Client: The target is the transcriptional regulator MraZ from Candidatus Liberibacter solanacearum, and I have a 67-residue minibinder for it.

Target sequence: MVYVSRFLSNATKKIDSKGRVSIPSFFRTILTKRCICDLYCFQDFFFPSISVGNSDFLERFERKIEEYDPLSIQYNQLSLLVHGGGVFLKMDSEGRIMMTDFIRSFTGIENEVTFVGRGNYFQLWNPDTFKNLQEKYRNEYCLQFSQK

Starting binder sequence: SVEPPSLEELGRAATLLAERAGVPTVTFAFALLARAGASPEEISRLLRDAADAWGYDFDDLVREVRQ

Folding the sequences together gives this model.
């Protein structure tokens, strides 16, 4: 039996005094149904966000890397960033994860984090950074139509 | 009207962004997209959005590399 649950929507959560944050319940439901408690995360190549997922998520990115010759510089660089440059992140029994320095320093996350669904994986963002990007994309969409 | 940045200018702008934001992955990702055949327009859109997200003005970065 195989089913696919999608990480959709977003939610902003407060980070507690010990540096932990609860994963949104609608994301936790997916993780629990898939029996996932060990997550892999890596830094986005362009944006100050962290991508988080399991082996299915990694397989999708690996297919992109495999479009390159395995002996090529491109393959080596992408593999180093994705396979070598990430860290494991453990969800505790209460559905919380640690906002480590790996995450905080790259994203600028301080007291709050926005979880963003991306289908088969999710991302961690500084809330202000994410909101500003959303507003920019809405404005760019409107401008594209108005410039006709 | 402003001329679109060339691939060379985009590479220099990506390098500036990587240095200022302290994120060397931007330079690596630029090189990979360029070698994969991404157009200057596609790369320019990505770098503009990335620069904004890191708190930098893409047009300023391009102007600086053109000087």

Which part of the target are we looking at?

Consultant: The site takes in the target's loop of F45, F46, F47 and P48, a partly helical stretch from I65 to L81, and further helical residues including F106, L133, K136, Y137 and E140. None of these binders has been made or assayed, so every structure and outcome is computed.

Client: I'm thinking about F30V for the binder. Is it worth it?

Consultant: Not for binding; no real change is expected. The starting design has no reliable placement on the target. In the variant, V30 in helix 2 rests against target F46, but that brings no clear advantage. The start remains the incumbent, meaning the best design so far, on which each new variant is built.

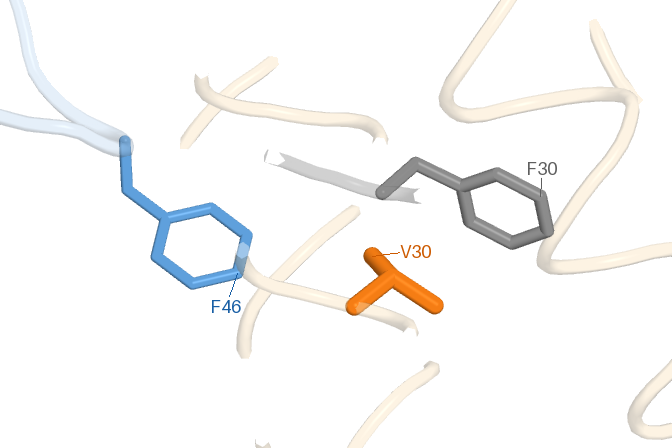
F30V beside target F46, with the old side chain in gray, the new one in orange and the target in blue. Only one of the repeated predictions is pictured each time, with dashes for its possible hydrogen bonds; the text goes by what most predictions agree on, which may be fewer bonds.

Client: Does A53E raise, lower or preserve binding?

Consultant: It lowers predicted binding. The replacement puts a longer, negatively charged side chain in helix 3. Neither version settles into a dependable position, so there are no contacts to explain the loss.

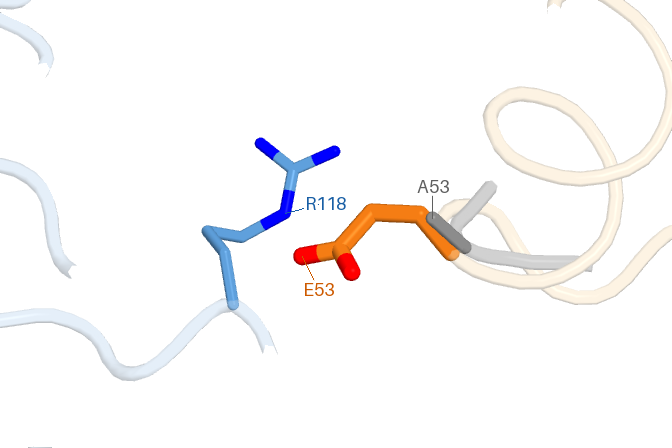
A53E near target R118, with the old binder laid onto the new pose.

Client: How does L46R affect affinity?

Consultant: Computed affinity decreases. A hydrophobic residue in the binder's helix 3 becomes a charged one, which is generally costly if it is buried. The docking is uncertain before and after, though, so I can't point to a lost contact.

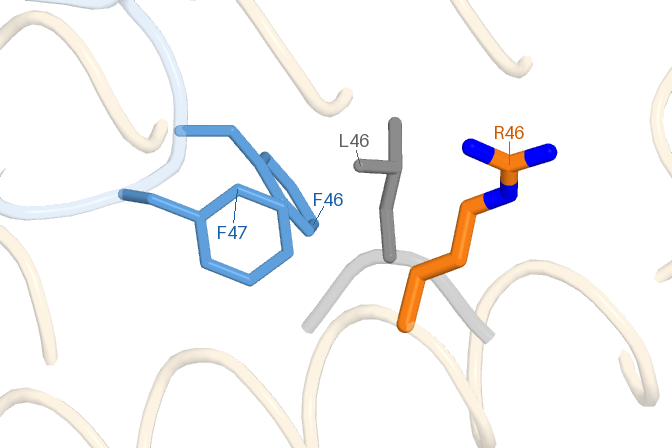
L46R with target F46 and F47.

Client: Would R35A be worth making?

Consultant: Not for binding, which is predicted to stay about level. Trimming this helix 2 arginine to alanine leaves the binder's placement as unresolved as before. The starting design is still the incumbent.

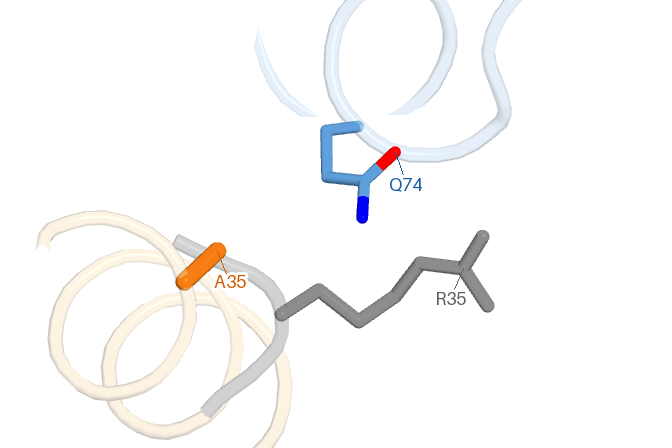
R35A with target Q74.

Client: Which way does T25A+D49Q move binding, if at all?

Consultant: It raises predicted binding greatly. The binder now has a defined position: A25 in helix 2 lies against target F45, while Q49 in helix 3 contacts target F47 and Y137 and hydrogen-bonds to E140. Alanine may suit the aromatic surface better than polar threonine, and glutamine may avoid aspartate's repulsion from that glutamate. I can't divide the credit, and both replacements go into the new incumbent.

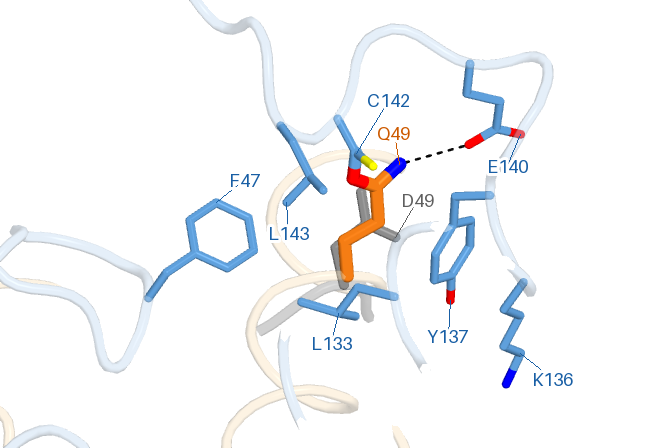
D49Q among target residues including F47, Y137 and E140.

Client: What is the effect of L46R on this new background?

Consultant: Predicted affinity drops sharply. The incumbent's L46 nestles against target F46 and F47, and with arginine the binder loses its defined placement. The likely cause is a charge forced against two nonpolar rings, which would also fit the earlier loss with this replacement. Leucine stays.

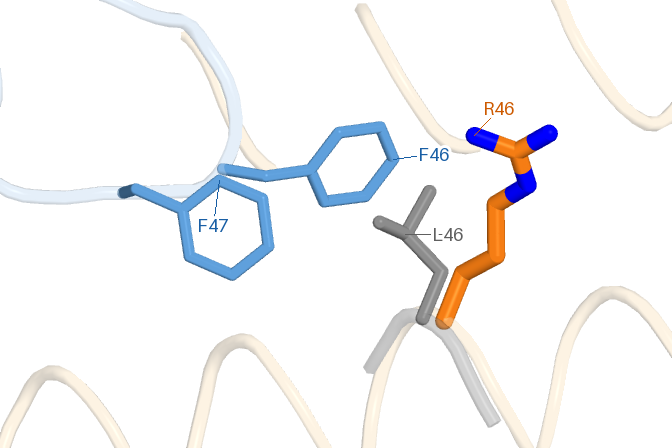
L46R next to target F46 and F47.

Client: I'm considering V26I. Worth it?

Consultant: Probably, yes. A large gain in binding is predicted. In helix 2, V26 touches target F46 and makes a backbone-to-backbone hydrogen bond with target F45. I26 keeps the F46 contact without that bond, and binder F28 picks up target I73. The extra carbon may seat the helix better, though the contacts hardly explain so large a gain. V26I is carried forward.

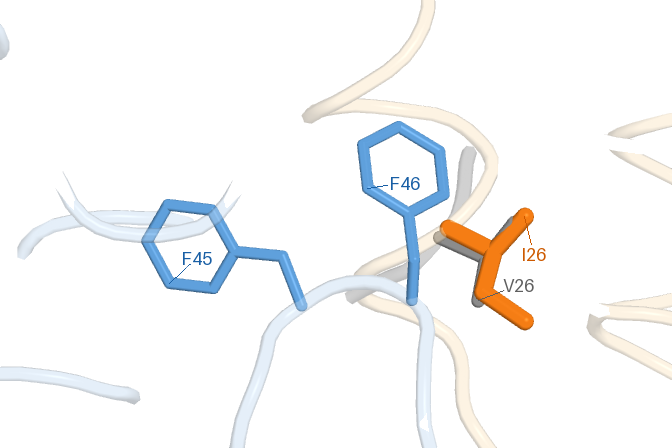
V26I with target F45 and F46.

Client: Tell me whether A50G raises, lowers or preserves binding.

Consultant: It lowers modelled binding by a wide margin. A50 in helix 3 fits against target F46 and F47, whereas glycine only grazes them, and binder F28 loses target I73. Removing the methyl group probably leaves a gap, and glycine also tends to loosen a helix.

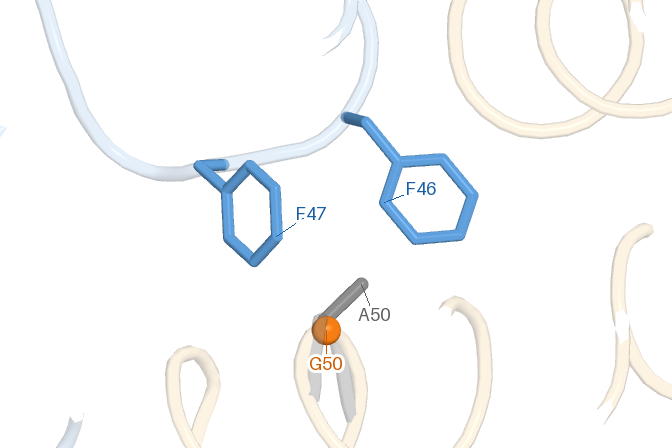
A50G beside target F46 and F47.

Client: What does L32M do to affinity?

Consultant: Affinity is predicted to decrease. L32 in helix 2 contacts target Y68, L78 and F145, and its backbone hydrogen-bonds to Y68. Methionine keeps L78 and reaches target F45 but gives up the rest. The flexible, unbranched chain seems a poorer fit despite being hydrophobic too, so the incumbent keeps leucine.

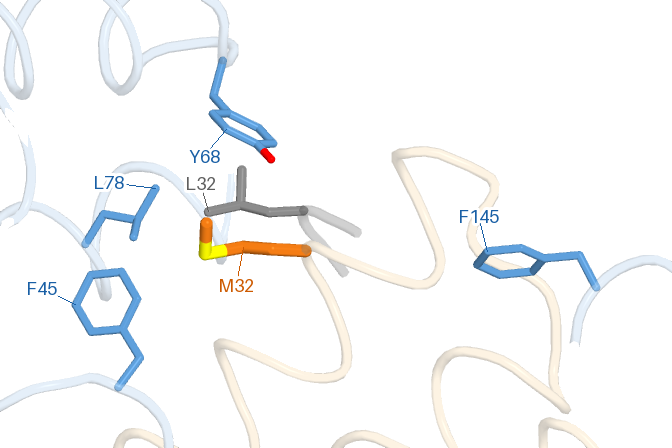
L32M with target F45, Y68, L78 and F145.

Client: Is A36I+R45E worth a try?

Consultant: Not for binding; little change is expected. In helix 2, A36 has no consistent partner, while I36 meets target Y68. In helix 3, R45 forms a salt bridge with target E140, and E45 puts a like charge there instead.

Elsewhere, binder A29 gains target L78 and binder A31 gains target Q74. Binder R35 trades target Y68 for a salt bridge with D69, and binder F28 loses target I73. Gains and losses may cancel, but neither replacement is seen alone, and neither is kept.

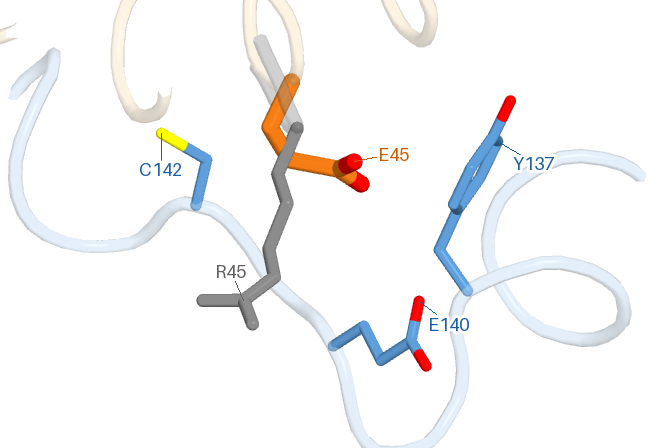
R45E with target Y137, E140 and C142.

Client: Does binding rise, fall or hold with A50Y?

Consultant: It falls steeply in the prediction. The binder's alanine sits directly against target F46 and F47, and with tyrosine no convincing bound arrangement emerges. Taken with the glycine result, this suggests a space that suits a methyl group and has no room for a ring.

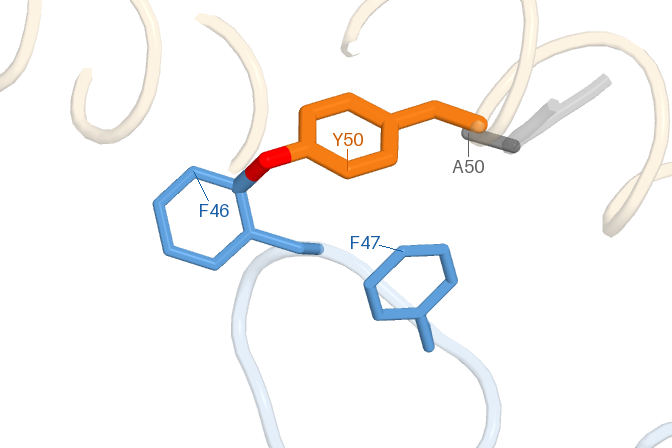
A50Y with target F46 and F47.

Client: Evaluate the effect of L47Y on affinity.

Consultant: Computed affinity decreases greatly. Leucine and tyrosine both touch target F46 from helix 3, but in the variant binder I26 loses its contact with that ring. A hydrogen bond gained between binder Q49 and target E140 doesn't compensate. The bulkier tyrosine plausibly disturbs the way the two helices share F46.

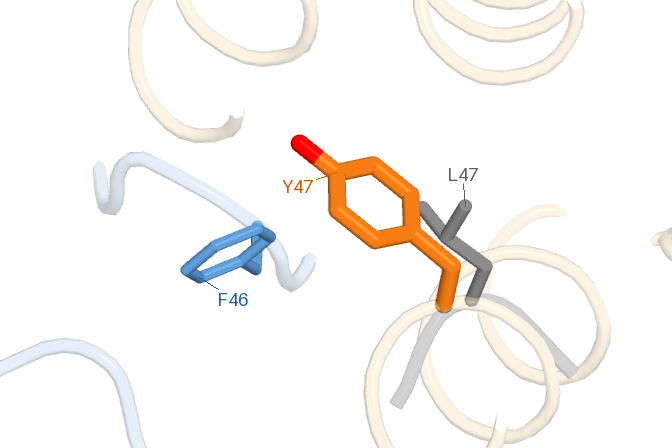
L47Y beside target F46.

Client: How about A31N+W54M? Is that worthwhile?

Consultant: Probably not; binding is predicted to fall a long way. A31 in helix 2 only brushes target Y68 and Q74. W54 in helix 3 lies against target F47, P48 and F106 and hydrogen-bonds to the backbone of F46. The variant has no trustworthy placement. I suspect the loss of tryptophan's broad ring and NH donor, but the asparagine could contribute too.

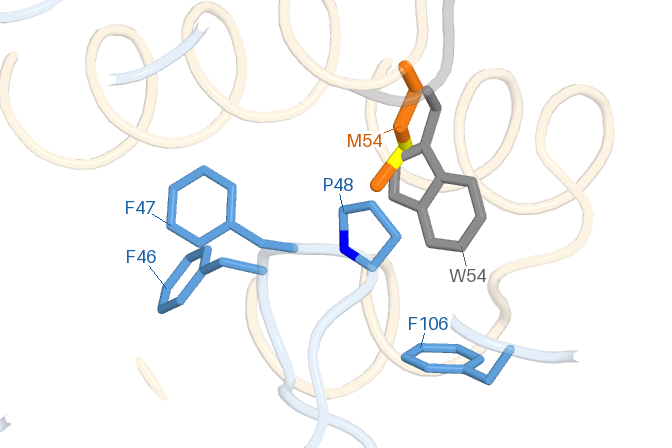
W54M with target F46, F47, P48 and F106.

Client: Does V23M+R35T strengthen, weaken or preserve binding?

Consultant: It weakens predicted binding severely. The binder's loop residue V23 touches target F106, and methionine adds target L81. However, R35 leans on target Y68, which threonine scarcely reaches, and binder A25 loses target F45. Those losses may outweigh the added contact, though either replacement could be responsible.

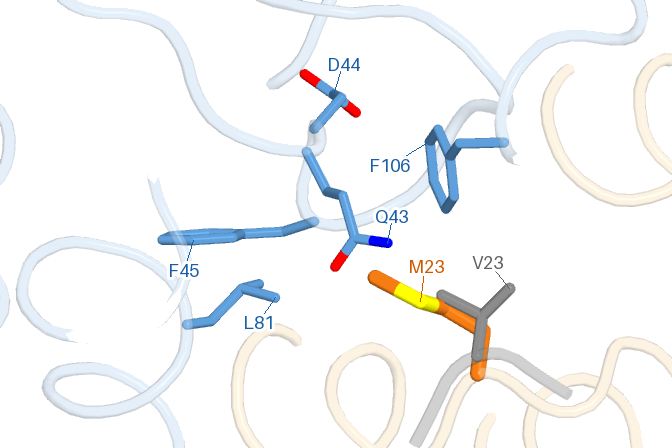
V23M among target residues including F45, L81 and F106.

Client: How does affinity respond to A29M?

Consultant: A large decrease is predicted. A29 in helix 2 is tucked against target F45 and F46, and with methionine the binder no longer docks in a well-defined way. The helix probably approaches those rings too closely to admit a long side chain. The incumbent still carries just T25A+V26I+D49Q.

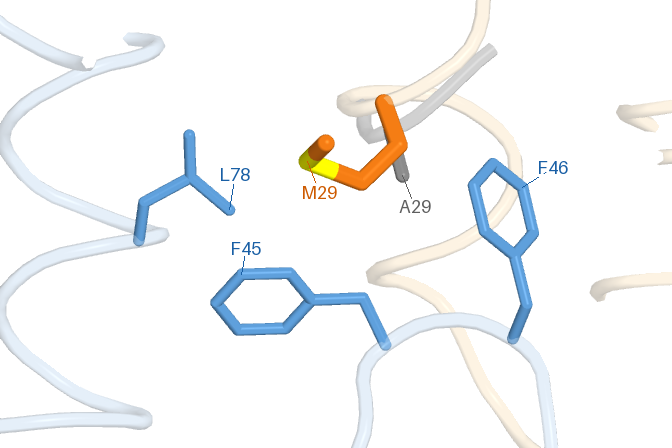
A29M with target F45, F46 and L78.

Client: I'm thinking about F28P. Worth it?

Consultant: Probably, yes. A gain in binding is predicted. F28 contacts target I73, Q74, Q77 and L78. Proline keeps Q77 and L78, while binder L32 picks up target Q74. Proline usually disrupts helices, but this position is near the start of helix 2, where its rigid ring is more easily tolerated and may steady the backbone. The I73 contact is apparently dispensable. F28P joins the incumbent.

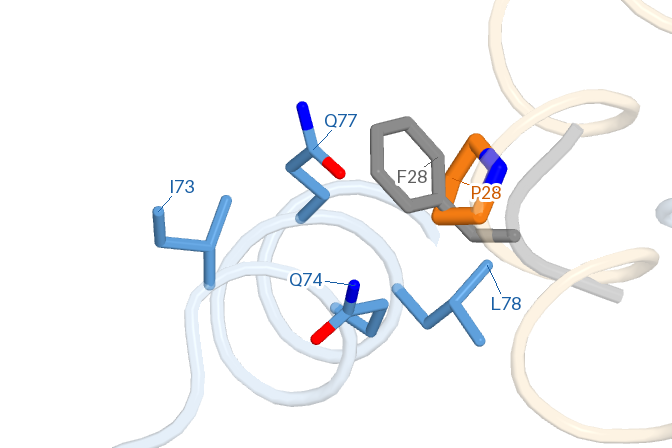
F28P with target I73, Q74, Q77 and L78.

Client: Does A50M+A53Y raise, lower or preserve binding?

Consultant: It lowers expected binding drastically. In helix 3, A50 meets target F46 and F47, and A53 meets target F47, P48 and L133. With both enlarged, the binder's position becomes uncertain. Crowding would fit the losses with A50Y and A53E, although this pair doesn't show how much each replacement costs.

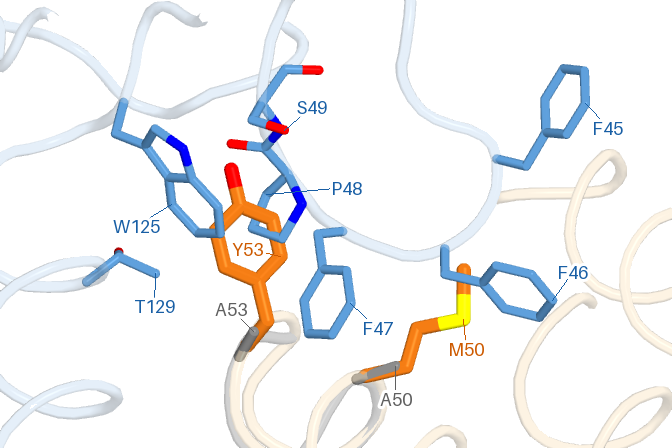
A50M+A53Y laid onto the earlier design's pose, with target residues including F46, F47, P48 and T129.

Client: Which design comes out best overall?

Consultant: The one carrying T25A+V26I+F28P+D49Q. It is predicted to bind far better than the start, and its interface is modelled with confidence.

Its sequence is: SVEPPSLEELGRAATLLAERAGVPAITPAFALLARAGASPEEISRLLRQAADAWGYDFDDLVREVRQ

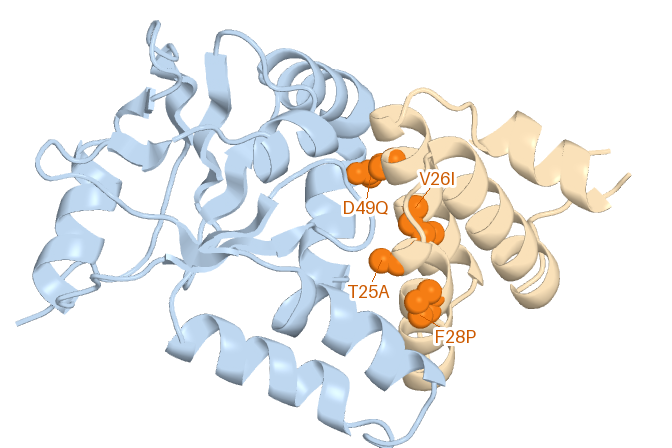
The whole final complex, with the target in pale blue, the binder in pale orange and the side chains that differ from the start as orange spheres.

Client: So what does this target want from a binder?

Consultant: The predictions favor a close hydrophobic fit around the target's F45, F46 and F47, supplied by two binder helices. On the binder, that means small alanines at 25, 29, 50 and 53, with larger aliphatic side chains at I26, L33, L46 and L47. Binder W54 adds a broad ring and a hydrogen bond to the loop's backbone, and shares target F106 with binder V23.

On one flank, they favor binder P28 and L32 against target L78 and its neighbors, with binder R35 hydrogen-bonding to target Q74. On the other, they favor polar residues: neutral binder Q49 against target F47 and Y137, and binder D52 forming a salt bridge with target K136 and a hydrogen bond with Y137. Support for the binder's L33 and D52 comes from contacts alone, and its V23, A25, Q49 and W54 are judged only through paired replacements.

The predictions disfavor a charge at binder position 46, added bulk at 29, 47 or 50 and probably 53, glycine at 50, and methionine at 32. Around this aromatic loop, they favor side chains that match the available space as well as its hydrophobic character.